Nanobody design against a Katanobacteria CARDB domain protein

The target was a CARDB domain-containing protein from Katanobacteria, possibly represented here by a single domain. Its site combined several strands with neighbouring loops and was rich in aromatic and aliphatic side chains. The binder was a 125-residue nanobody, numbered sequentially rather than by an antibody scheme. All structures and effects on binding were computed, not measured.

Target sequence: MGQVLPTQFQGENASIPWVLSFTWATTVSSPTSVTAYKNGSDVSSTVLSGSNSVSGTNLTLKNLGSTTGGELYIIDIVVAVDGVTDEWWLPVQVLKETTGKTT

Starting nanobody: QVQLVESGGGSVQAGGSLRLSCAASGRSLSDFTNAWFRQAPGKERENVAVIYRGSGRTYYAESVKGRFTISRDNAKNTVYLQMNSLKPEDTAVYYCAAEGPTIKSPYGVIPDDYWGQGTQVTVSS

A model of the two together, with the target as the first chain:
């Protein structure tokens, strides 16, 4: 089971390259996998675009976009940090862009 | 959010033992990879020991292998560093950490690593 990261938020019309920065580490490898789930279903081909990349100890994920407002996506990241493969879950709550600023 | 508090540091003669404790509040430490780091005056901080999330597999710096043992007590939400056969070169401030990435985006920067304030260990010859 992956380590659950703090939930992030993005608008339904945004395309966001989320970055995991392992500031305490020396090395980060290209990820073994990066998968997006909605309701337990793999929706990666729908909502992930572009490429994952590593620069120093920063892992830039494929852009999360083409999402549906009101839905929760879990990005499941499997990557070696300092030679040890581990798993992180990045929850992203997608907001509907027409209603988010009123009380 | 996690608060970490180290304890158990102090002065000891070479060859002695100390046990450091790192008590956490907030989230369970078992949800993180936990580590001990140390920093001696004028030196860079170094990783001393790690206990990995899930499996509980451990890693030790070469300078402490066979002498130090990291462990975790989930019921007390506490990570320990048992330090045996202490040497003057082990003198440092010891920090515990709950390791995690910092999340960056156009919206900002959200850290998910947590660190204690440090506890001093002094080993005299």
């Amino acid at each position: 089971m992956g380590q659950v990261l703090p939930t992030q938020f993005q608008g339904e019309n945004a395309s966001i390259p989320w970055v995991l920065s392992f500031t305490w580490a020396t090395t980060v490898s290209s990820p073994t996998s990066v998968t997006a789930y909605k309701n337990g279903s793999d929706v990666s081909s729908t909502v992930l675009s572009g490429s994952n990349s590593v620069s120093g100890t920063n892992l830039t994920l494929k852009n999360l976009g083409s999402t549906t407002g009101g839905e929760l996506y879990i990005i499941d990241i499997v990557v070696a940090v300092d030679g040890v493969t581990d798993e992180w879950w990045l929850p992203v709550q997608v907001l509907k862009e027409t209603t988010g600023k009123t009380t | 959010q996690v608060q970490l508090v180290e304890s158990g540091g102090g002065s000891v003669q070479a060859g002695g033992s100390l046990r450091l404790s790192c008590a956490a509040s907030g989230r369970s430490l078992s949800d993180f990879t936990n580590a001990w780091f140390r920093q001696a005056p004028g030196k860079e901080r170094e990783n001393v020991a790690v206990i990995y999330r899930g499996s509980g597999r451990t890693y030790y710096a070469e300078s402490v292998k066979g002498r130090f043992t990291i462990s975790r007590d989930n019921a007390k939400n506490t990570v320990y560093l048992q330090m045996n056969s202490l040497k003057p070169e082990d003198t440092a401030v010891y920090y515990c950490a709950a390791e995690g990435p910092t999340i960056k985006s156009p919206y900002g920067v959200i850290p998910d690593d947590y660190w204690g304030q440090g506890t001093q260990v002094t080993v005299s010859s």

In the starting model, CDR3 ran along the target's V19 to S21 strand and reached L5, P6, I16, W18, W24 and W88. CDR1 lay near the target's N-terminus, and CDR2 met both that end and the V84 to E87 stretch. Each design added one mutation to the parent, meaning the best design up to that point.

Design 1. Against the starting parent, T33->V in CDR1 was predicted to make a better binder. Threonine had only grazed the target's Q3 and D86, whereas valine packed against W24 and W88 and hydrogen-bonded to Q3 through its backbone. Replacing a hydroxyl with a methyl probably suited those tryptophan rings. The binder's P101 also gained contact with target W24, although R53 and G100 lost hydrogen bonds and I103 left target L5. This design became the parent.

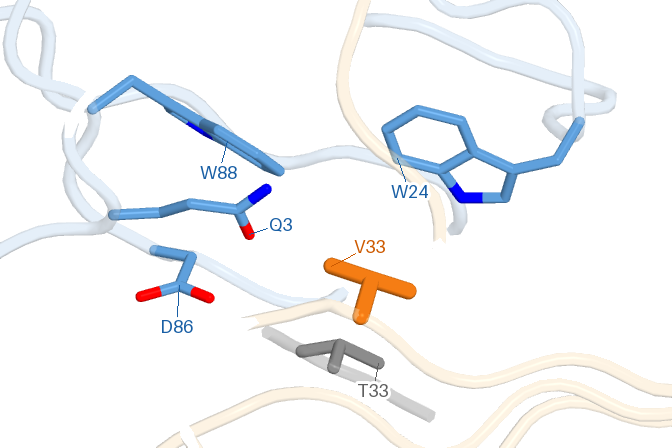
T33->V near target Q3, W24, D86 and W88, with the old side chain gray, the new one orange and target residues blue. Only one of the repeated predictions is pictured each time, with dashes for its possible hydrogen bonds; the description keeps to bonds found in a majority of the models.

Design 2. G54->R in CDR2 left predicted binding about the same. Glycine had made no lasting contact, and arginine rested against the target's E87. Despite the opposite charges, no salt bridge appeared, which may explain why the added contact brought no clear benefit. The parent was kept.

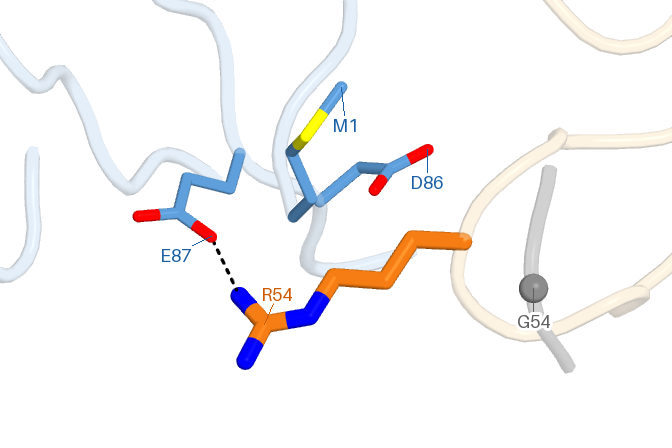
G54->R with target M1, D86 and E87.

Design 3. With Y52->L in CDR2, the target was predicted to find the nanobody a far looser partner. In the parent, tyrosine hydrogen-bonded to the target's W24 and D82 and packed against V81 and V84. Leucine kept only the V84 contact, and a restored bond from the binder's R53 to the target's E87 backbone did not compensate. The position seemed to need tyrosine's reach and hydroxyl, so Y52 stayed.

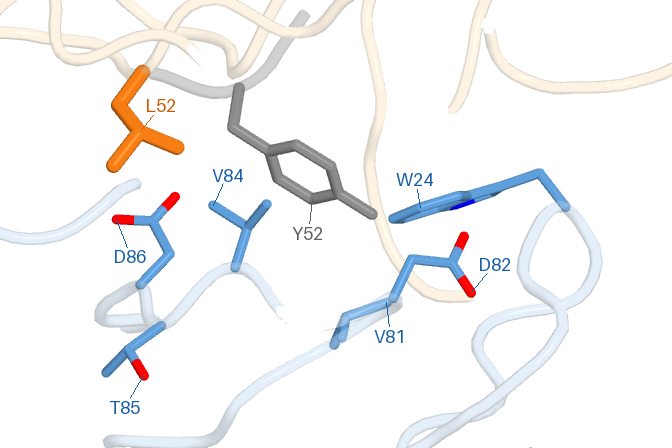
Y52->L with target W24, V81, D82 and V84.

Design 4. E99->G in CDR3, compared with the parent, gave much weaker predicted binding. Glutamate had lain against the target's W24 and made a backbone hydrogen bond to Q3, while glycine merely brushed W24 and W88. The binder's V33 also lost its bond to target Q3, and P101 lost W24, although G100 regained a bond there. Removing the side chain probably left a gap and loosened the loop. The mutation was dropped.

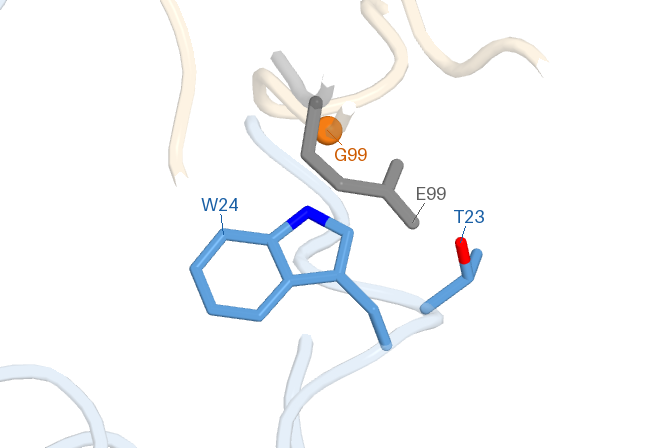
E99->G beside target T23 and W24.

Design 5. In a word, the prediction for P101->A in CDR3 was worse. Proline sat in a hydrophobic pocket formed by the target's L5, L20, F22, W24 and W88. Alanine kept most of these contacts but missed W24, and the binder's V33 lost target Q3 and W88. Proline's ring may have both filled the pocket and fixed the local backbone, so it was retained.

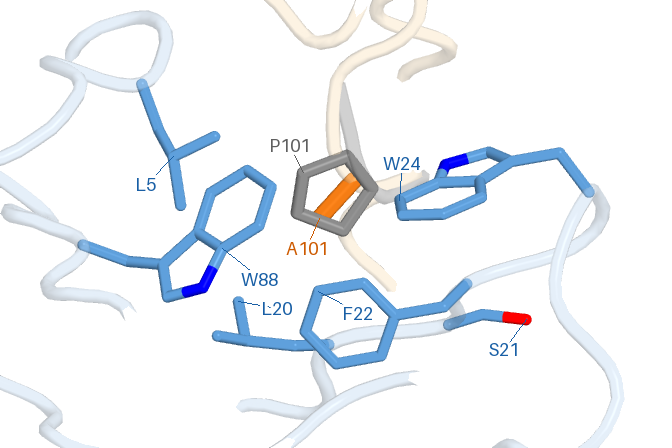
P101->A among target L5, L20, F22, W24 and W88.

Design 6. Relative to the parent, Y107->H in CDR3 was predicted to make a poorer binder. Tyrosine had packed against the target's Q10, I16 and W18, but histidine only skimmed I16. Its smaller, more polar ring probably could not cover this largely hydrophobic patch. The parent stood.

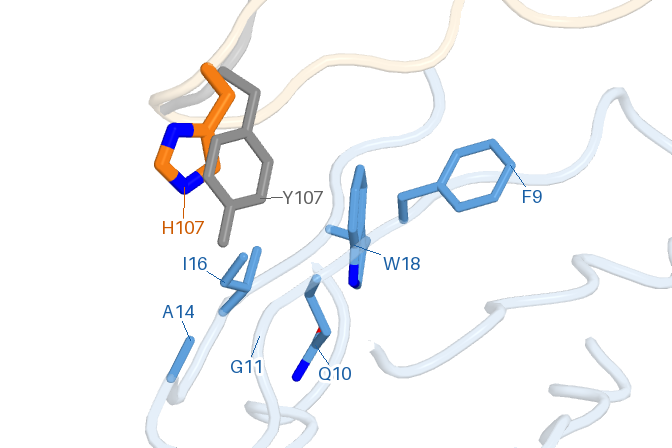
Y107->H near target Q10, I16 and W18.

Design 7. Y107->D greatly weakened predicted binding. Aspartate made no persistent contact, giving up all of tyrosine's packing on the target's Q10, I16 and W18, although the binder's R53 regained its bond to the target's E87 backbone. A short, charged side chain appeared to suit the patch even less than histidine had. Y107 was kept.

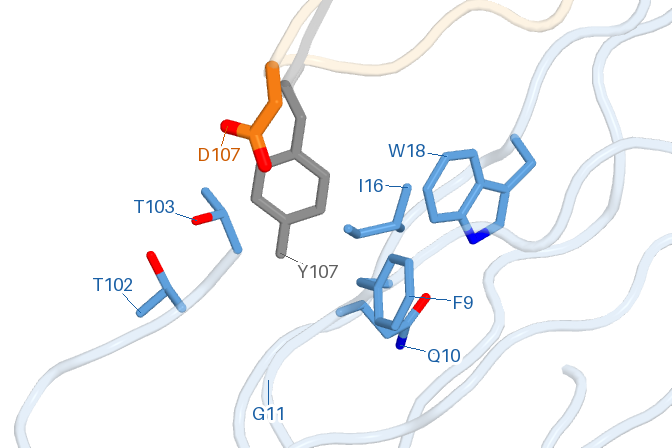
Y107->D near target Q10, I16 and W18.

Design 8. With T102->Y in CDR3, the nanobody became a looser partner in the model. Both residues formed a backbone-to-backbone hydrogen bond with the target's S21, and tyrosine added packing against T23. No contact was lost, so the contacts did not explain the decline. The mutation was not carried forward.

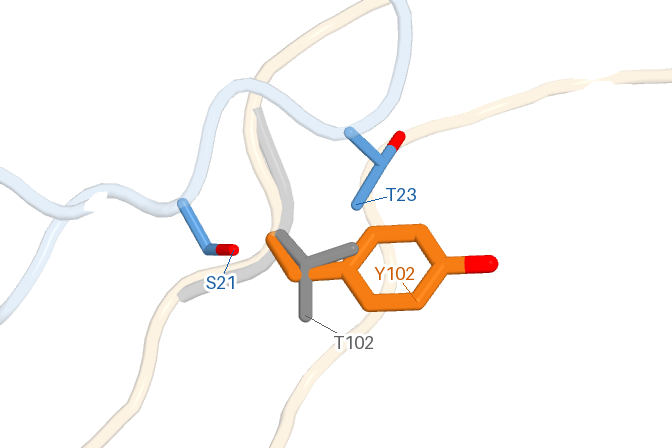
T102->Y beside target S21 and T23.

Design 9. R53->K in CDR2, set against the parent, gave weaker predicted binding. Arginine had formed a salt bridge with the target's D86, hydrogen-bonded to the M1 backbone and packed against G2 and Q3. Lysine instead touched D86 and W88 and bonded to the E87 backbone, without the salt bridge. The binder's V33 and Y52 lost contacts too, despite gains by Y52, R57 and D112. Positive charge alone seemed insufficient, perhaps because arginine's broad guanidinium group could link D86 to the target's N-terminus. R53 stayed.

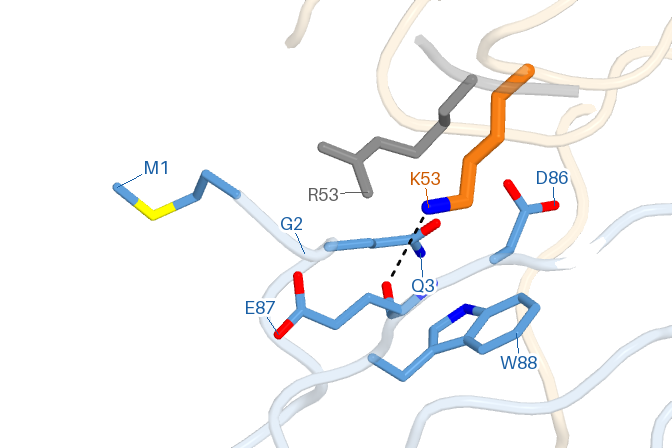
R53->K with target M1, G2, Q3, D86, E87 and W88.

Design 10. The computed verdict on T102->I was far worse. Like tyrosine, isoleucine preserved the backbone bond to the target's S21 and added contact with T23, so again the contacts offered no explanation. Both replacements were larger and more hydrophobic than threonine, suggesting that a small polar residue suited this position. Threonine was retained.

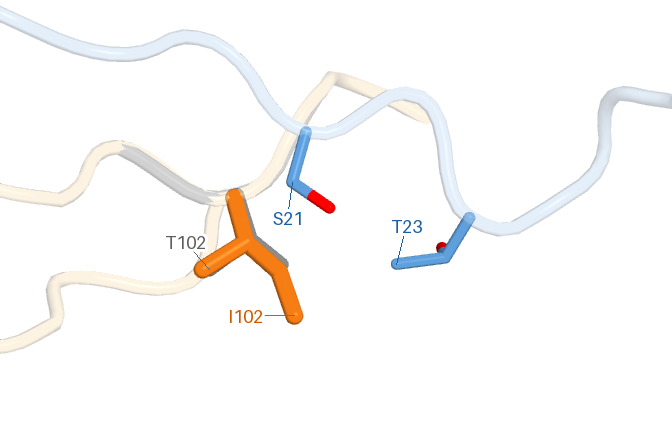
T102->I beside target S21 and T23.

Design 11. Against the parent, E99->Y was predicted to yield a poorer binder. Tyrosine still packed against the target's W24, but the backbone bonds to target Q3 from both position 99 and the binder's V33 disappeared. The bulky ring may have displaced the chains around Q3. The parent was unchanged.

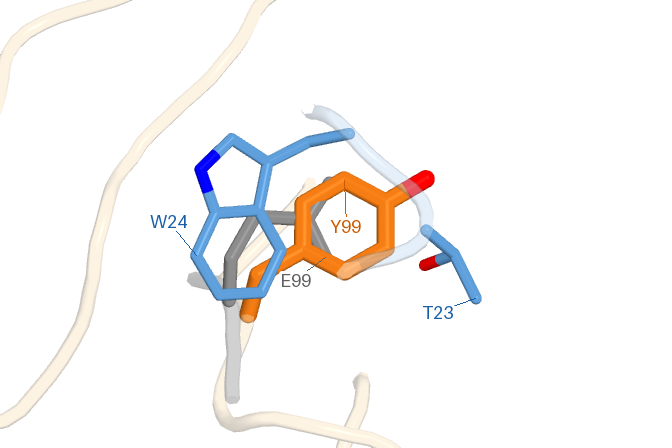
E99->Y beside target T23 and W24.

Design 12. P101->I weakened predicted binding. Isoleucine contacted the target's L5, L20, F22 and W88 but, like alanine, missed W24. The binder's V33 again lost target Q3 and W88, and R53 lost M1. New contacts from the binder's D31 to target Q3 and from P106 to target P17 did not make up for this. With both a smaller and a larger residue faring worse, proline's shape seemed to matter, and it stayed.

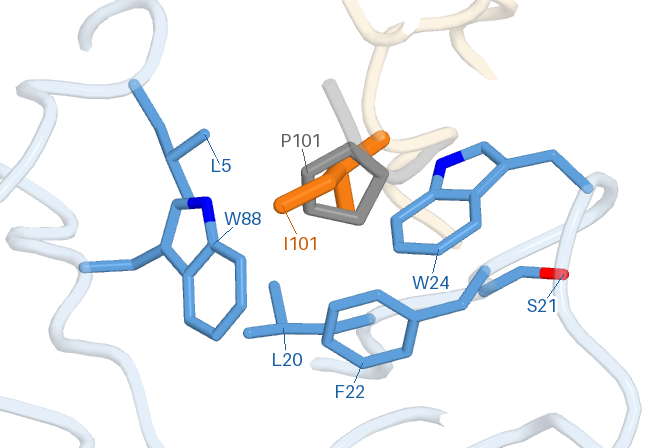
P101->I among target L5, L20, F22, W24 and W88.

Design 13. With Y59->L in CDR2, the target was predicted to find the nanobody a tighter partner. Tyrosine had made only glancing contact with the target's D82, whereas leucine packed against it. Leucine cannot pair with an acidic group, so the gain more likely came from a better steric fit against this loop. This design, carrying V33 and L59, became the parent.

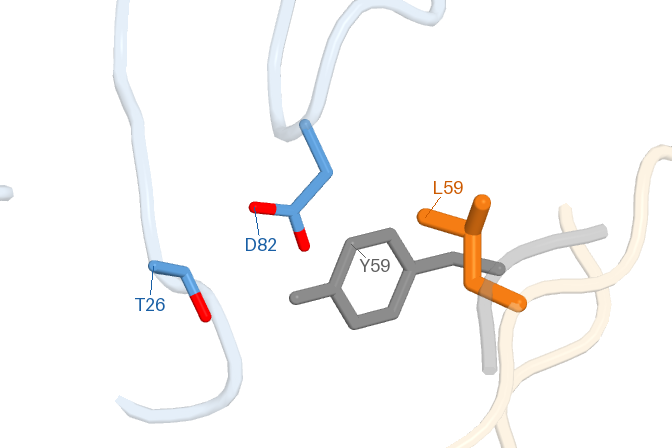
Y59->L near target T26 and D82.

Design 14. E99->L, compared with the new parent, gave stronger predicted binding. Leucine kept glutamate's packing against the target's W24 and its backbone bond to Q3, while the binder's framework residue N47 lost a bond to the target's W24 backbone. The contacts alone did not explain the gain. Leucine plausibly removed the cost of burying a charge beside tryptophan, while avoiding glycine's gap and tyrosine's bulk. It was carried forward in the next parent.

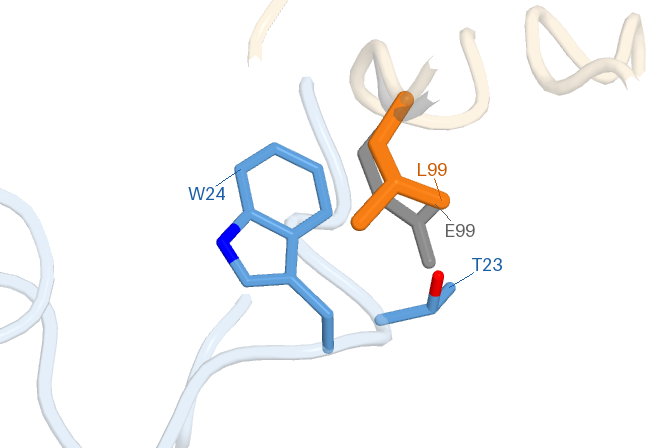
E99->L beside target T23 and W24.

Design 15. In short, P101->L was predicted to be far worse. Leucine reached the target's S21 as well as L5, L20, F22 and W88, but lost W24. The binder's V33 once more lost target Q3 and W88, and Y52 traded its hydrogen bond to W24 for packing. Gains by the binder's G100 and T102 did not offset this. Every replacement for proline had disturbed V33, suggesting that P101 helped seat CDR1 too. The mutation was dropped.

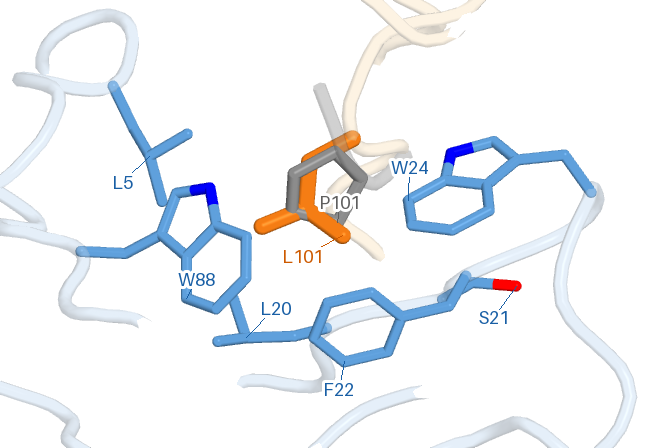
P101->L among target L5, L20, S21, F22, W24 and W88.

Design 16. Against the parent, S105->E in CDR3 was predicted to make a much poorer binder. Glutamate touched the target's W18 as serine had, but the binder's Y107 lost its packing on target Q10, I16 and W18. The longer, charged side chain probably crowded the loop or changed its shape, dislodging the tyrosine. S105 was kept.

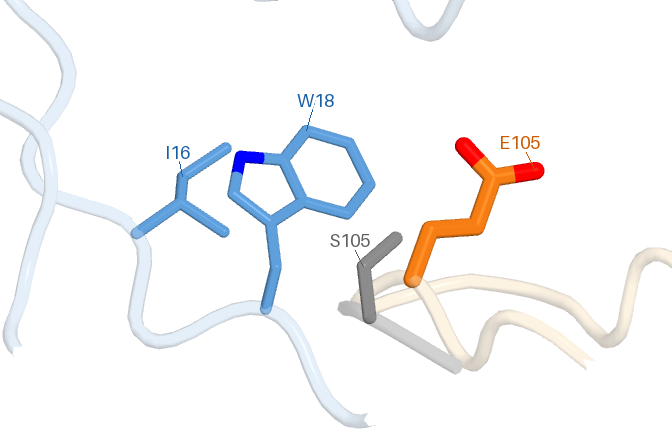
S105->E beside target I16 and W18.

The best overall was design 14, which combined T33->V, Y59->L and E99->L. It was predicted to bind far better than the starting nanobody, and its interface was modelled with confidence.

Final nanobody: QVQLVESGGGSVQAGGSLRLSCAASGRSLSDFVNAWFRQAPGKERENVAVIYRGSGRTLYAESVKGRFTISRDNAKNTVYLQMNSLKPEDTAVYYCAALGPTIKSPYGVIPDDYWGQGTQVTVSS

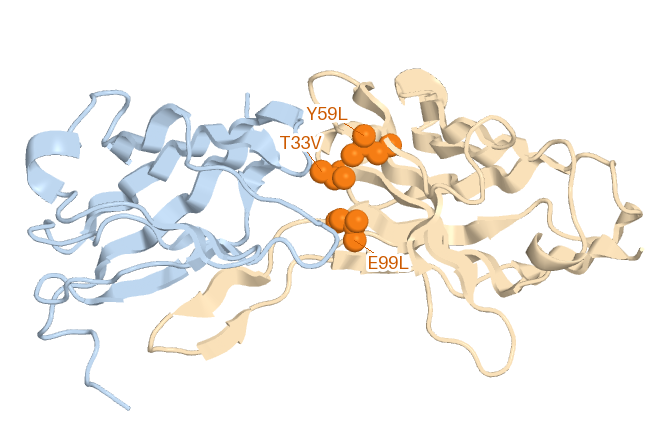
The final complex, with the target pale blue, the binder pale orange and the side chains that differ from the start shown as orange spheres.

For this target, the predictions favored compact hydrophobic side chains around its W24 and W88: valine at binder position 33, leucine at 99 and proline at 101. In CDR2, they favored Y52 for packing and hydrogen bonding, R53 for the salt bridge to target D86, and L59 against target D82. Further along CDR3, they favored small polar residues at 102 and 105, and tyrosine at 107 over the target's Q10, I16 and W18. Backbone pairing of the binder's T102 and K104 with target S21 and V19 persisted in the final model, as did packing by I103 and P106, although positions 103, 104 and 106 were never varied. The predictions disfavored replacing Y52, R53, P101 or Y107, placing glycine or tyrosine at 99, enlarging 102, and putting acidic side chains near the target's W18.